# Reading an antibody interface on a FeoA-like target, one mutant at a time

The target is the ferrous iron transporter FeoA-like domain-containing protein from Alphaproteobacteria, possibly a single domain of it.

Target sequence: MNMTTPVSTLREGFKGIVKNIDLEPIMKKRLIELGITPETKLTVVNKQKSGYMIIATENFKLAFDSYIAKHIIVQPIN

Starting antibody Fv, heavy chain (H:) then light chain (L:), each numbered straight through from its first residue: VH: QVQLVESGGGVVQPGRSLRLSCAASGFTFSDDDMHWVRQAPGKGLEWVAVIAYDGDYKSYIESVKGRFTISRDNSKNTLYLQMNSLRVEDTAVYYCALDNPDDPDALRNWGQGTLVTVSS VL: DVVMTQSPLSLAVTLGQPASISCRSTQSLGDYLVLSFPNWFQQRPGQSPRRLIYKVSNLDSGVPDRFSGSESGTDFTLKISRVEAEDVGLYYCMQKVGGRLTFGQGTKVEIK

Co-folded model of the target and the binder:
Amino acid sequence: MNMTTPVSTLREGFKGIVKNIDLEPIMKKRLIELGITPETKLTVVNKQKSGYMIIATENFKLAFDSYIAKHIIVQPIN
Amino acid sequence: QVQLVESGGGVVQPGRSLRLSCAASGFTFSDDDMHWVRQAPGKGLEWVAVIAYDGDYKSYIESVKGRFTISRDNSKNTLYLQMNSLRVEDTAVYYCALDNPDDPDALRNWGQGTLVTVSS
Amino acid sequence: DVVMTQSPLSLAVTLGQPASISCRSTQSLGDYLVLSFPNWFQQRPGQSPRRLIYKVSNLDSGVPDRFSGSESGTDFTLKISRVEAEDVGLYYCMQKVGGRLTFGQGTKVEIK
Repeated sequence: MNMTTPVSTLREGFKGIVKNIDLEPIMKKRLIELGITPETKLTVVNKQKSGYMIIATENFKLAFDSYIAKHIIVQPIN
Repeated sequence: QVQLVESGGGVVQPGRSLRLSCAASGFTFSDDDMHWVRQAPGKGLEWVAVIAYDGDYKSYIESVKGRFTISRDNSKNTLYLQMNSLRVEDTAVYYCALDNPDDPDALRNWGQGTLVTVSS
Repeated sequence: DVVMTQSPLSLAVTLGQPASISCRSTQSLGDYLVLSFPNWFQQRPGQSPRRLIYKVSNLDSGVPDRFSGSESGTDFTLKISRVEAEDVGLYYCMQKVGGRLTFGQGTKVEIK
């Protein structure tokens, strides 16, 4: 049961564990510096029709557009 | 070859209406979000509006809300901007630009622009 | 509200010398951080805008390698290593947040 999916596919209120970040090095580095790394637990707080998302971790909330949301790969936990 | 051609600009009095069109070719129009961006004479670029690829999401800069309506007809590969209650400060060259959700295509392609002049 | 602030707004450069333009964006709205990866555009006199750089540092196809983009802390920078006459024009940073675009004010580059 180790299915993974882009965080963009989760609905509001759903949770996931980060497994991979399939982004260019500069974008991946920025996410890692913020604390978005493999095994980080996140919750989808808000999702707009444009694909813009706000996620929450233990320490902060982060907003990004659909391109980034399609490339943060999570294991759903619900 | 991607091509975007704006039309419908002209000189109008304040309070009147214009409808801009952007004819698209050389790509799958229904895959891309589309934007209107304007530039007043001697000024910088100002984003005006976006419409999602399927038309189910629209957003506008605050100064045009309630006056402008962005729309698209995917069967005709055409983007529109209906501009009502025009003001002098709406005077600008209006560009259309495409926005592919895959980042390398975001605003790479721009039309040549169409001039809207609002003056009494 | 997302704001992009460019500096300088005007730049006069001697041919063959370097040029640098910085851009700072809104980093937070309310209680959340905003992730930003600005793009850079060039507008030559009388022409439509042309994308130079996307996602901070990636050169668009056909853009000379004398152009580069980088980040340092909260600032994003466009550099021209050696300015040529064809580099005259306006330069804009831009980012997309929530499907909406925000441009910097623009920087006019001219040869002195």

Every structure, contact and binding change below is computed by a model that scores predicted interfaces; none of it has been measured.

## H:D103Y + L:F37M

This mutant changes one residue in each chain. H:Asp103, in CDR-H3, only grazes target Tyr67. L:Phe37, in CDR-L1, packs against target Met27, Arg30 and Ile68.

Variant H:D103Y + L:F37M is annotated as affinity-lowering, a prediction that leaves the starting design as the running best. H:Tyr103 still just grazes Tyr67. L:Met37 keeps Met27 and Ile68 and picks up Tyr67, but lets go of Arg30. Nearby, L:Asp31, L:Leu35 and L:Lys55 each lose a packing contact. A likely factor is the missing aromatic ring at L:37, though the paired mutation in the heavy chain could also contribute.

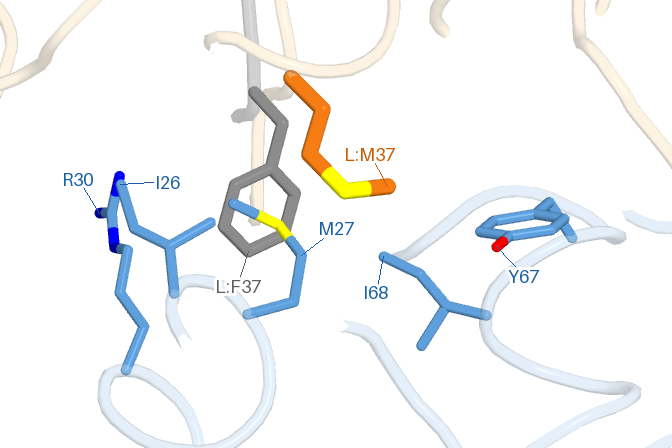
L:F37M beside target Ile26, Met27, Arg30, Tyr67 and Ile68, with the old side chain in gray, the new one in orange and the target's residues in blue. Here and below, any dashes link polar atoms that lie close in one sampled model; the text follows the consensus of the predictions, so the two can differ.

## L:S36Y + L:V97W

Both mutations put a large aromatic residue into the light chain. L:Ser36, in CDR-L1, has only a slight contact with target Arg30. L:Val97, in CDR-L3, packs on target Tyr52.

The L:S36Y + L:V97W variant is a drop: it is predicted to bind the target worse, so the starting design stays in place. Yet the modelled contacts look richer. The backbone of L:Tyr36 hydrogen-bonds to Arg30, and L:Trp97 covers Ala63 as well as Tyr52. The one listed loss is L:Asp31's packing on target Lys61, so the contacts don't really explain the result.

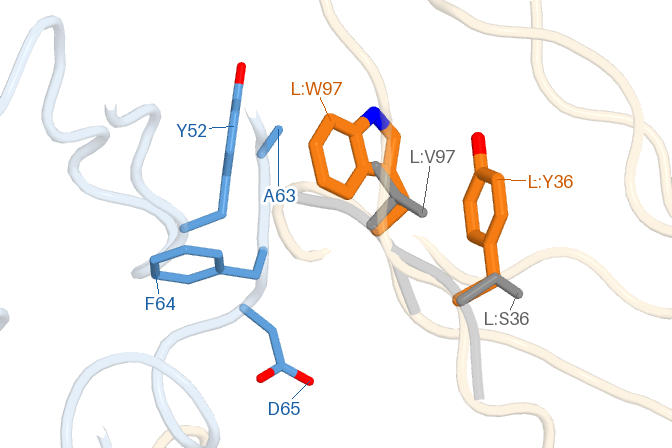
L:V97W and L:S36Y with target Tyr52, Ala63, Phe64 and Asp65.

## H:P101L + L:K55R

H:Pro101 sits in CDR-H3 and brushes target Lys70. L:Lys55, in CDR-L2, lays its long side chain against target Met27. The first mutation swaps one nonpolar residue for another; the second keeps the positive charge.

The H:P101L + L:K55R variant is likely to bind the target about as well as the running best, by prediction, and is not carried forward. H:Leu101 makes only glancing contacts with Ser50, Ser66 and Lys70. L:Arg55 gains a salt bridge with Glu24 and a hydrogen bond to Tyr67 while still packing on Met27. One plausible reading is that lysine already supplies the length and charge this spot can use.

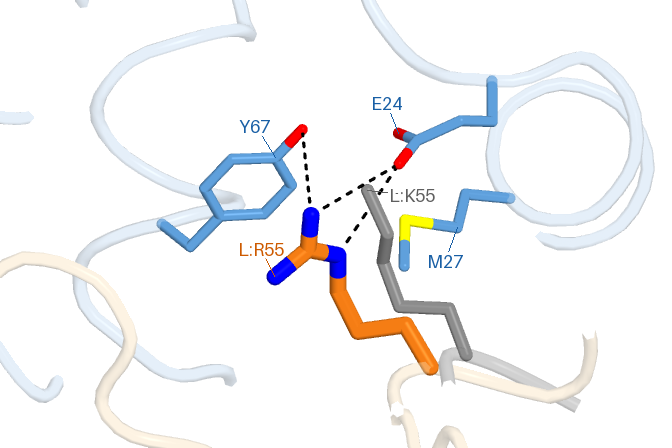
L:K55R with target Glu24, Met27 and Tyr67.

## L:L33I + L:L35F

These two CDR-L1 residues sit at the center of the light chain's contact. L:Leu33 pairs backbone to backbone with target Lys61 and Ala63. L:Leu35 does the same with Ala63, while its side chain packs on Arg30, Leu31, Leu62, Phe64 and Ile68.

Variant L:L33I + L:L35F is annotated as affinity-enhancing in the predictions, and it becomes the running best. Both backbone pairings survive. L:Ile33 now packs on Leu62, and L:Phe35 gives up Phe64 but reaches Met27 and Leu34. The larger aromatic side chain at L:35 probably suits this greasy patch, but the two mutations arrived together and neither can claim the credit alone.

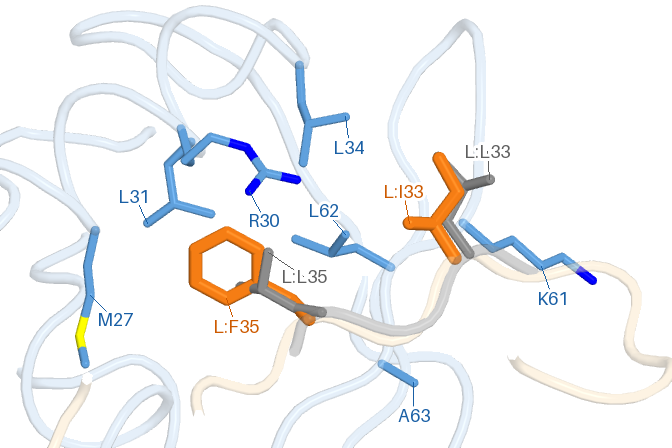
L:L35F and L:L33I with target Met27, Arg30, Leu31, Leu34, Lys61, Leu62 and Ala63.

## L:D31P

L:Asp31, at the start of the same CDR-L1 stretch, forms a salt bridge with target Lys61. This mutation replaces it with an uncharged, rigid proline.

The L:D31P variant is another drop, predicted to bind the target worse; the running best keeps its aspartate. L:Pro31 barely meets Lys61, and a new contact between L:Ile33 and Phe60 doesn't make up for it. Because this is a single mutation, the predicted loss belongs to position 31, most likely through the missing negative charge.

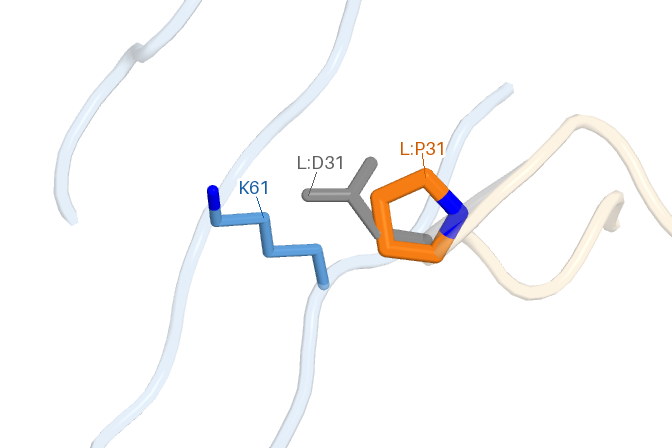
L:D31P with target Lys61.

## L:F35P + L:G99K

L:Phe35 now packs on Met27, Arg30, Leu31, Leu34, Leu62 and Ile68, with its backbone bonded to Ala63. L:Gly99, in CDR-L3, lightly touches target Ser50 and Asp65. One mutation puts proline in the greasy patch, and the other adds a long, charged side chain.

The L:F35P + L:G99K variant is likely to bind the target far less avidly than the running best, according to the model, and is set aside. L:Pro35 keeps Leu31 and Leu34 and touches Phe64, but the backbone bond to Ala63 is gone. L:Lys99 does gain packing and a backbone pairing with Ser50. Elsewhere, the salt bridges from L:Asp31 to Lys61 and from L:Glu71 to Arg30 disappear. Proline's smaller, ring-free side chain probably fills the patch poorly, though L:G99K may share the blame.

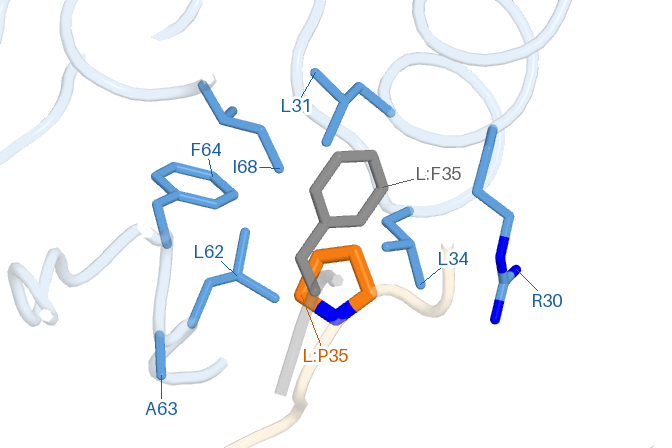
L:F35P with target Arg30, Leu31, Leu34, Leu62, Ala63, Phe64 and Ile68.

## H:Y57H + L:F35V

H:Tyr57, in CDR-H2, packs on target Lys49 and Ser50, some way from the patch under L:Phe35. This mutant makes both side chains smaller.

Variant H:Y57H + L:F35V is annotated as affinity-lowering, again a prediction, and the running best is unchanged. H:His57 has no steady contact with the target. L:Val35 keeps the backbone bond to Ala63, but its side chain packs only on Leu62. Valine is probably too small to cover the patch, but the lost tyrosine contacts came in the same mutant.

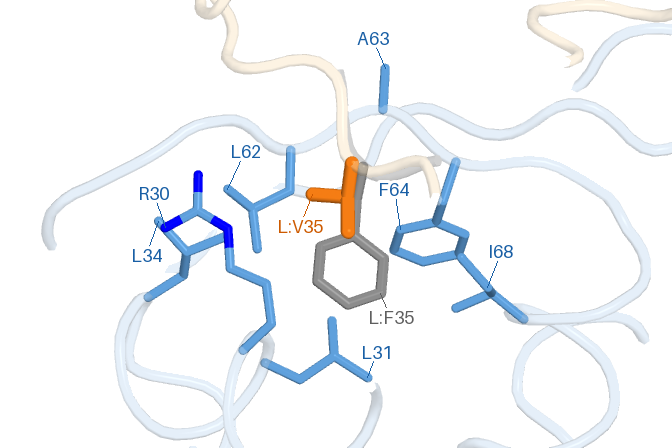
L:F35V with target Arg30, Leu31, Leu34, Leu62, Ala63, Phe64 and Ile68.

## L:G99A

L:Gly99 returns, this time changed on its own and by the smallest possible step. It lightly touches target Ser50 and Asp65, and alanine adds just a methyl group.

The L:G99A variant is a drop, with binding to the target predicted to be worse, so glycine stays. L:Ala99 still brushes Ser50 but no longer meets Asp65. Meanwhile L:Phe35 gains Phe64, and L:Lys55 gains a salt bridge with Asp65. Those gains point the other way, so the contacts leave this result unexplained.

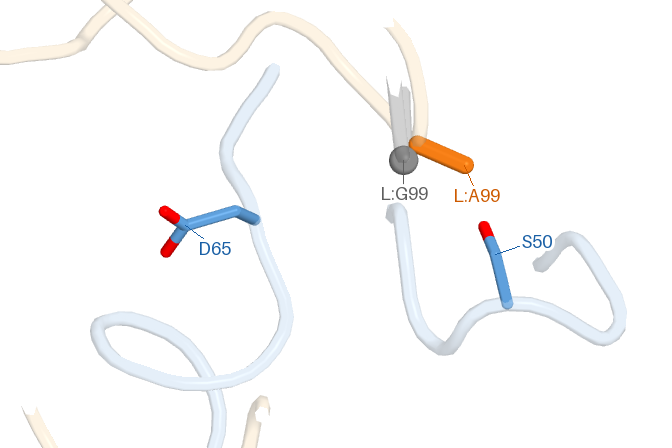
L:G99A with target Ser50 and Asp65.

## L:F35L + L:G98L

This mutant puts leucine back at L:35 and also at L:98. L:Phe35 fills the greasy patch as before, and the backbone of L:Gly98, in CDR-L3, hydrogen-bonds to target Asp65.

The L:F35L + L:G98L variant is likely to bind the target less avidly than the running best, in the model's estimate, and is not kept. L:Leu35 still packs on Arg30, Leu31, Leu62 and Ile68 and gains Phe64, but loses Met27 and Leu34. L:Leu98 packs on Tyr52 in place of its bond to Asp65. L:Val97 loses Tyr52, and L:Glu71 loses its salt bridge with Arg30. The smaller side chain at L:35 may matter, but this pair can't separate it from the change at L:98.

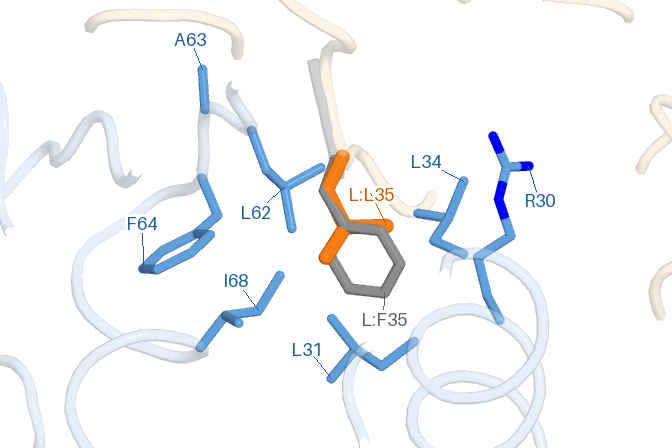
L:F35L with target Arg30, Leu31, Leu34, Leu62, Ala63, Phe64 and Ile68.

## H:D102T

H:Asp102, in CDR-H3, forms a salt bridge with target Lys70. Threonine is polar but carries no charge.

Variant H:D102T is annotated as affinity-lowering by prediction, and the running best retains its aspartate. H:Thr102 has lost Lys70 and merely brushes Tyr67. With nothing else mutated, the missing opposite charge is the likeliest reason.

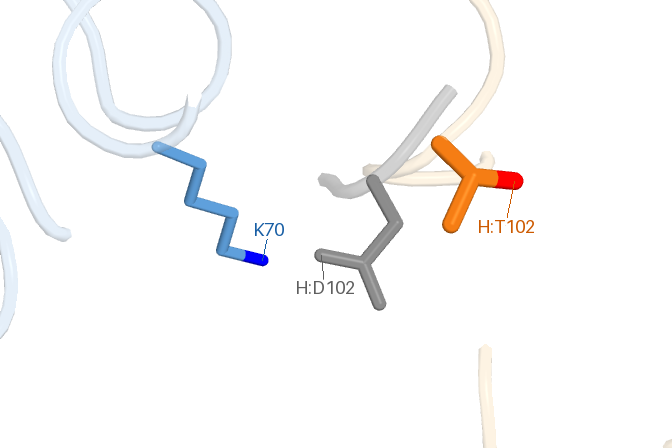
H:D102T with target Lys70.

## L:D31W + L:I33D

Here the charge moves along the loop. L:Asp31, the partner of target Lys61, becomes tryptophan, while L:Ile33, which packs on Leu62 and pairs by backbone with Lys61 and Ala63, becomes aspartate.

The L:D31W + L:I33D variant is a clear drop, predicted to bind the target far worse, and the running best stands. The model no longer settles on a pose it trusts, so there are no new contacts to describe with any certainty. Putting a charge where a greasy side chain met Leu62 probably hurts, as may removing one opposite Lys61; the two effects can't be split.

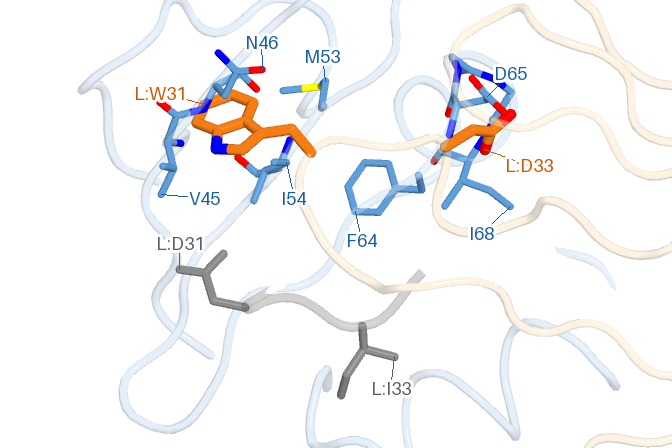
L:I33D and L:D31W, with the variant laid onto the earlier design's pose, near target Val45, Asn46, Met53, Ile54, Phe64, Asp65, Ser66, Tyr67 and Ile68.

## H:D102Y + L:G99N

Two familiar positions change together. H:Asp102 holds its salt bridge with target Lys70, and L:Gly99 sits lightly against Ser50 and Asp65.

The H:D102Y + L:G99N variant is likely to bind the target less avidly than the running best, on the model's reckoning, and goes no further. H:Tyr102 stays with Lys70 through packing and a backbone hydrogen bond, and L:Asn99 hydrogen-bonds to Ser50. H:Asp54 even gains a salt bridge with Lys49, while H:Tyr57 loses Ser50. Tyrosine cannot replace aspartate's charge opposite Lys70, which may outweigh the new contacts, although L:G99N could also contribute.

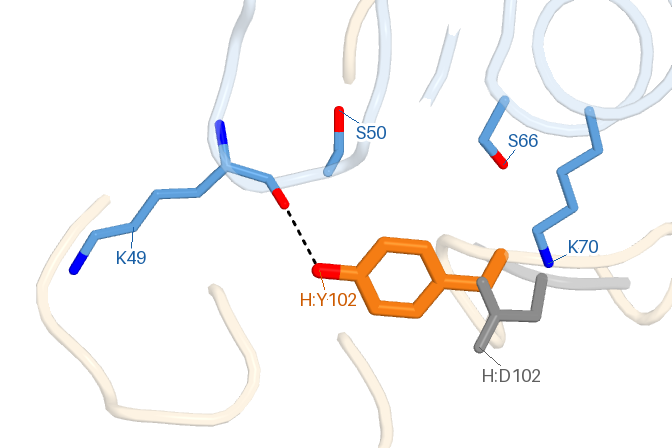
H:D102Y, with the old binder laid onto the new pose, near target Lys49, Ser50, Ser66 and Lys70.

## L:K96V + L:G98E

Both mutations fall in CDR-L3. L:Lys96 packs on target Asp65, and the backbone of L:Gly98 hydrogen-bonds to the same residue.

Variant L:K96V + L:G98E is annotated as affinity-preserving, a predicted tie that leaves the running best as it was. L:Val96 only skims Tyr52, while L:Glu98 packs on Tyr52 and bonds to it through its backbone. Contacts with Asp65 are thus traded for contacts with Tyr52, which may be why the balance holds.

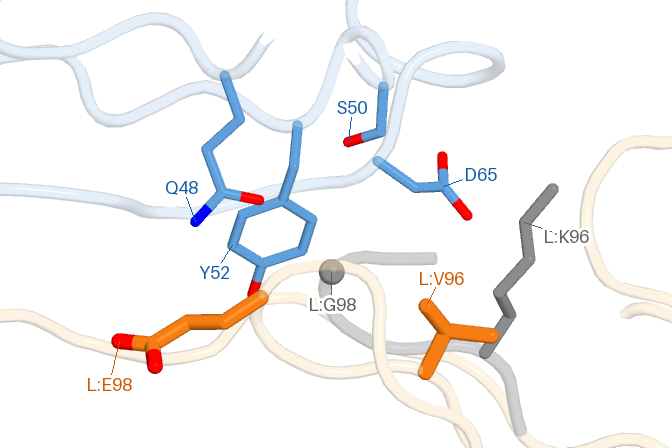
L:G98E and L:K96V with target Gln48, Ser50, Tyr52 and Asp65.

## L:F37Y

L:Phe37 now packs on target Met27 and Arg30. Tyrosine keeps the aromatic ring and adds a hydroxyl group.

The L:F37Y variant is a keeper, predicted to bind the target better, and becomes the running best. L:Tyr37 packs on Met27, Asp65, Tyr67 and Ile68 and hydrogen-bonds to Asp65. Arg30 is picked up by neighbors instead: L:Glu71 and L:Phe76 pack on it, and the backbone of L:Ser36 bonds to it. A ring that can also form a polar contact seems to suit this mixed surface, and here the mutation stands alone.

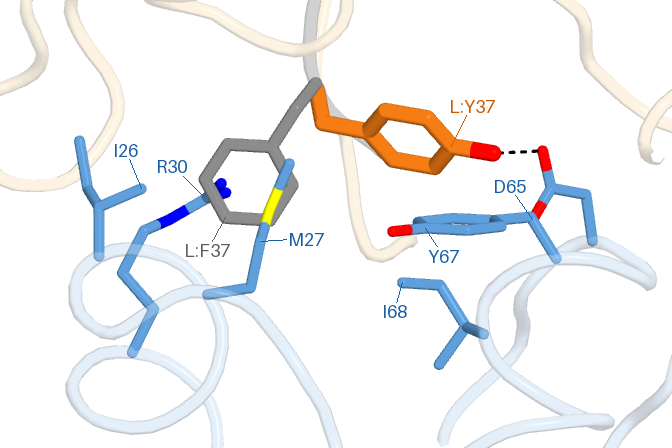
L:F37Y with target Ile26, Met27, Arg30, Asp65, Tyr67 and Ile68.

## H:P104G + L:N58F

H:Pro104, in CDR-H3, has no steady contact with the target. L:Asn58, in CDR-L2, barely reaches target Glu24. Glycine removes a side chain; phenylalanine adds a large one.

The H:P104G + L:N58F variant is likely to bind the target more avidly than the running best, the model predicts, and takes its place. H:Gly104 just touches Tyr67, L:Phe58 packs on Glu24, and L:Lys55 packs on Met27 again. The extra surface of phenylalanine may help, but the pair doesn't show which mutation matters.

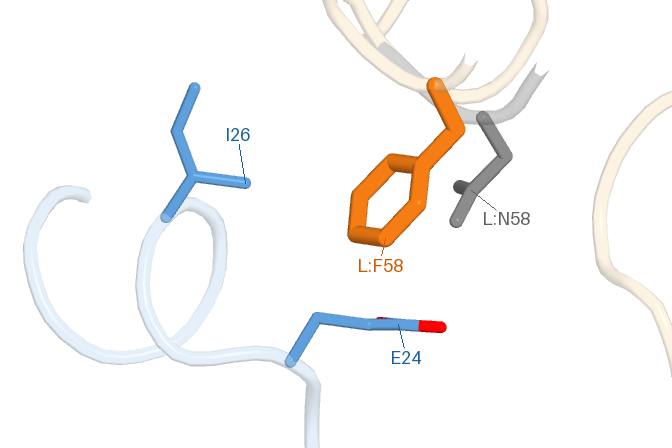
L:N58F with target Glu24 and Ile26.

## H:Y57W + L:F35L

H:Tyr57 packs on target Lys49 and Ser50, and tryptophan would keep an aromatic ring there. L:Phe35, which packs on Met27, Arg30, Leu31, Leu34 and Ile68, becomes leucine.

Variant H:Y57W + L:F35L is annotated as affinity-lowering, as a prediction, and is left behind. H:Trp57 keeps both of tyrosine's contacts. L:Leu35 packs only on Leu31 and Phe64, with its backbone bond to Ala63 intact. The smaller side chain at L:35 is the likelier culprit, though not a proven one.

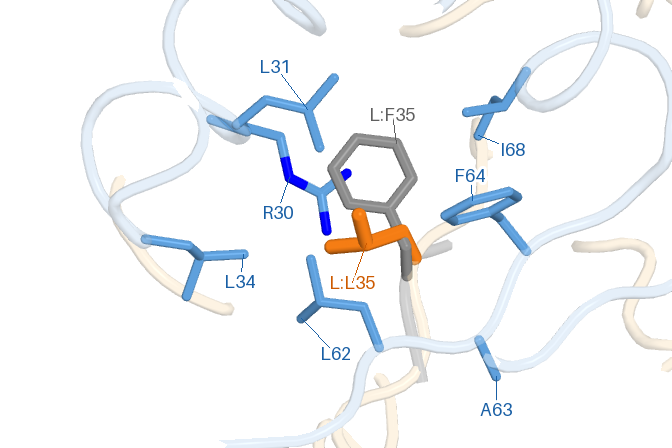
L:F35L with target Arg30, Leu31, Leu34, Leu62, Ala63, Phe64 and Ile68.

## H:D56S + L:F35L

The same light-chain mutation comes with a different partner. H:Asp56, in CDR-H2, barely touches target Lys49, and serine would remove its charge.

The H:D56S + L:F35L variant is a drop, predicted to bind the target worse, and the running best keeps both original residues. H:Ser56 has no steady contact. L:Leu35 holds Met27, Leu31 and Leu34 and gains Leu62, but loses Arg30 and Ile68. L:Tyr37 also shifts its hydrogen bond from Asp65 to Glu24. Leucine's smaller, ring-free side chain again offers a possible reason, with H:D56S as a confounder.

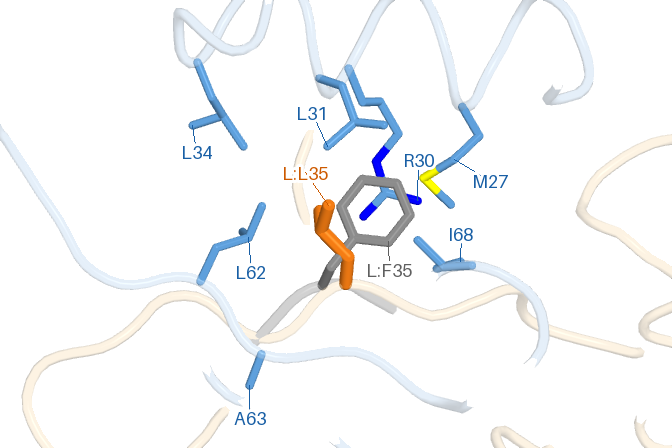
L:F35L with target Met27, Arg30, Leu31, Leu34, Leu62, Ala63 and Ile68.

## H:G104L

H:Gly104 makes only a slight contact with target Tyr67. Leucine adds a bulky, greasy side chain.

The H:G104L variant is likely to bind the target less avidly than the running best, again by prediction, so glycine remains. H:Leu104 makes no steady contact. Across the interface, L:Lys55 loses its packing on Glu24 and L:Val56 its packing on Ile26, while the backbone of L:Gly98 gains a bond to Ser50. The added bulk seems to bring no direct benefit.

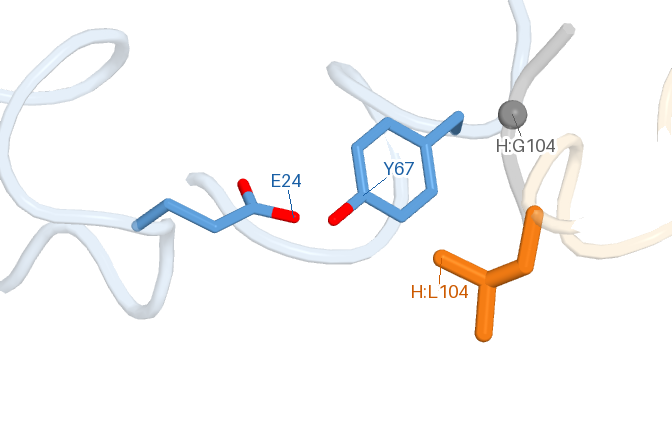
H:G104L, with the old binder laid onto the new pose, near target Glu24 and Tyr67.

## The design that comes out on top

The overall best carries H:P104G, L:L33I, L:L35F, L:F37Y and L:N58F. It is predicted to bind far better than the starting design, with a confidently modelled interface.

Final design, heavy chain then light chain: VH: QVQLVESGGGVVQPGRSLRLSCAASGFTFSDDDMHWVRQAPGKGLEWVAVIAYDGDYKSYIESVKGRFTISRDNSKNTLYLQMNSLRVEDTAVYYCALDNPDDGDALRNWGQGTLVTVSS VL: DVVMTQSPLSLAVTLGQPASISCRSTQSLGDYIVFSYPNWFQQRPGQSPRRLIYKVSFLDSGVPDRFSGSESGTDFTLKISRVEAEDVGLYYCMQKVGGRLTFGQGTKVEIK

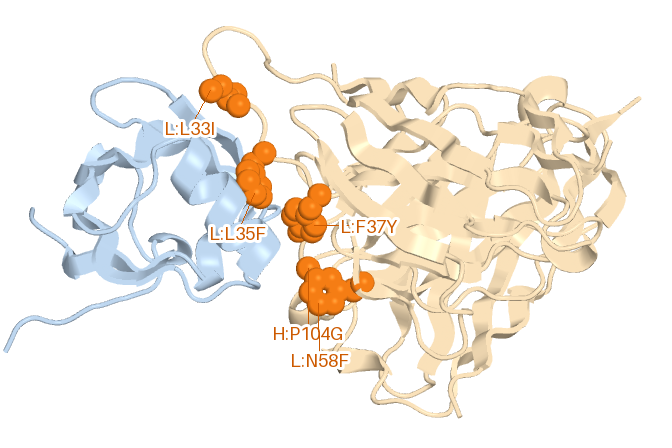
The whole final complex, with the target in pale blue, the binder in pale orange and the side chains that differ from the start as orange spheres.

## What this target wants from a binder

The predictions favor a light-chain-led interface centered on CDR-L1. At L:35 they favor a large aromatic side chain over the greasy patch around target Leu31, Leu34 and Ile68. Every mutant carrying proline, valine or leucine there in place of phenylalanine fares worse, though each also carries a second mutation. At L:37, tyrosine is the clearest gain, since it was tested alone: keep the ring and add a polar group that can reach Asp65.

The target's lysines favor negative charge opposite them. L:Asp31 faces Lys61 and H:Asp102 faces Lys70, and single mutations to uncharged residues are predicted to hurt at both. Between the aromatic patch and Lys61, L:33 favors a greasy side chain; aspartate there belongs to a badly failing pair.

Around the edges, L:Lys55 can probably become arginine without much change, and L:Phe58 is promising but never separated from H:P104G. H:104 favors glycine over leucine. L:Gly99 is best left alone: alanine by itself is predicted to weaken binding, and lysine and asparagine also sit in weaker mutants. L:98 looks more forgiving, since glutamate there, paired with L:K96V, is predicted to break even.

What to avoid, then, is shrinking L:35, losing the ring at L:37, or neutralizing the aspartates that face lysines. Extra contacts alone are a poor guide, because several mutants gained them and were still predicted to bind worse.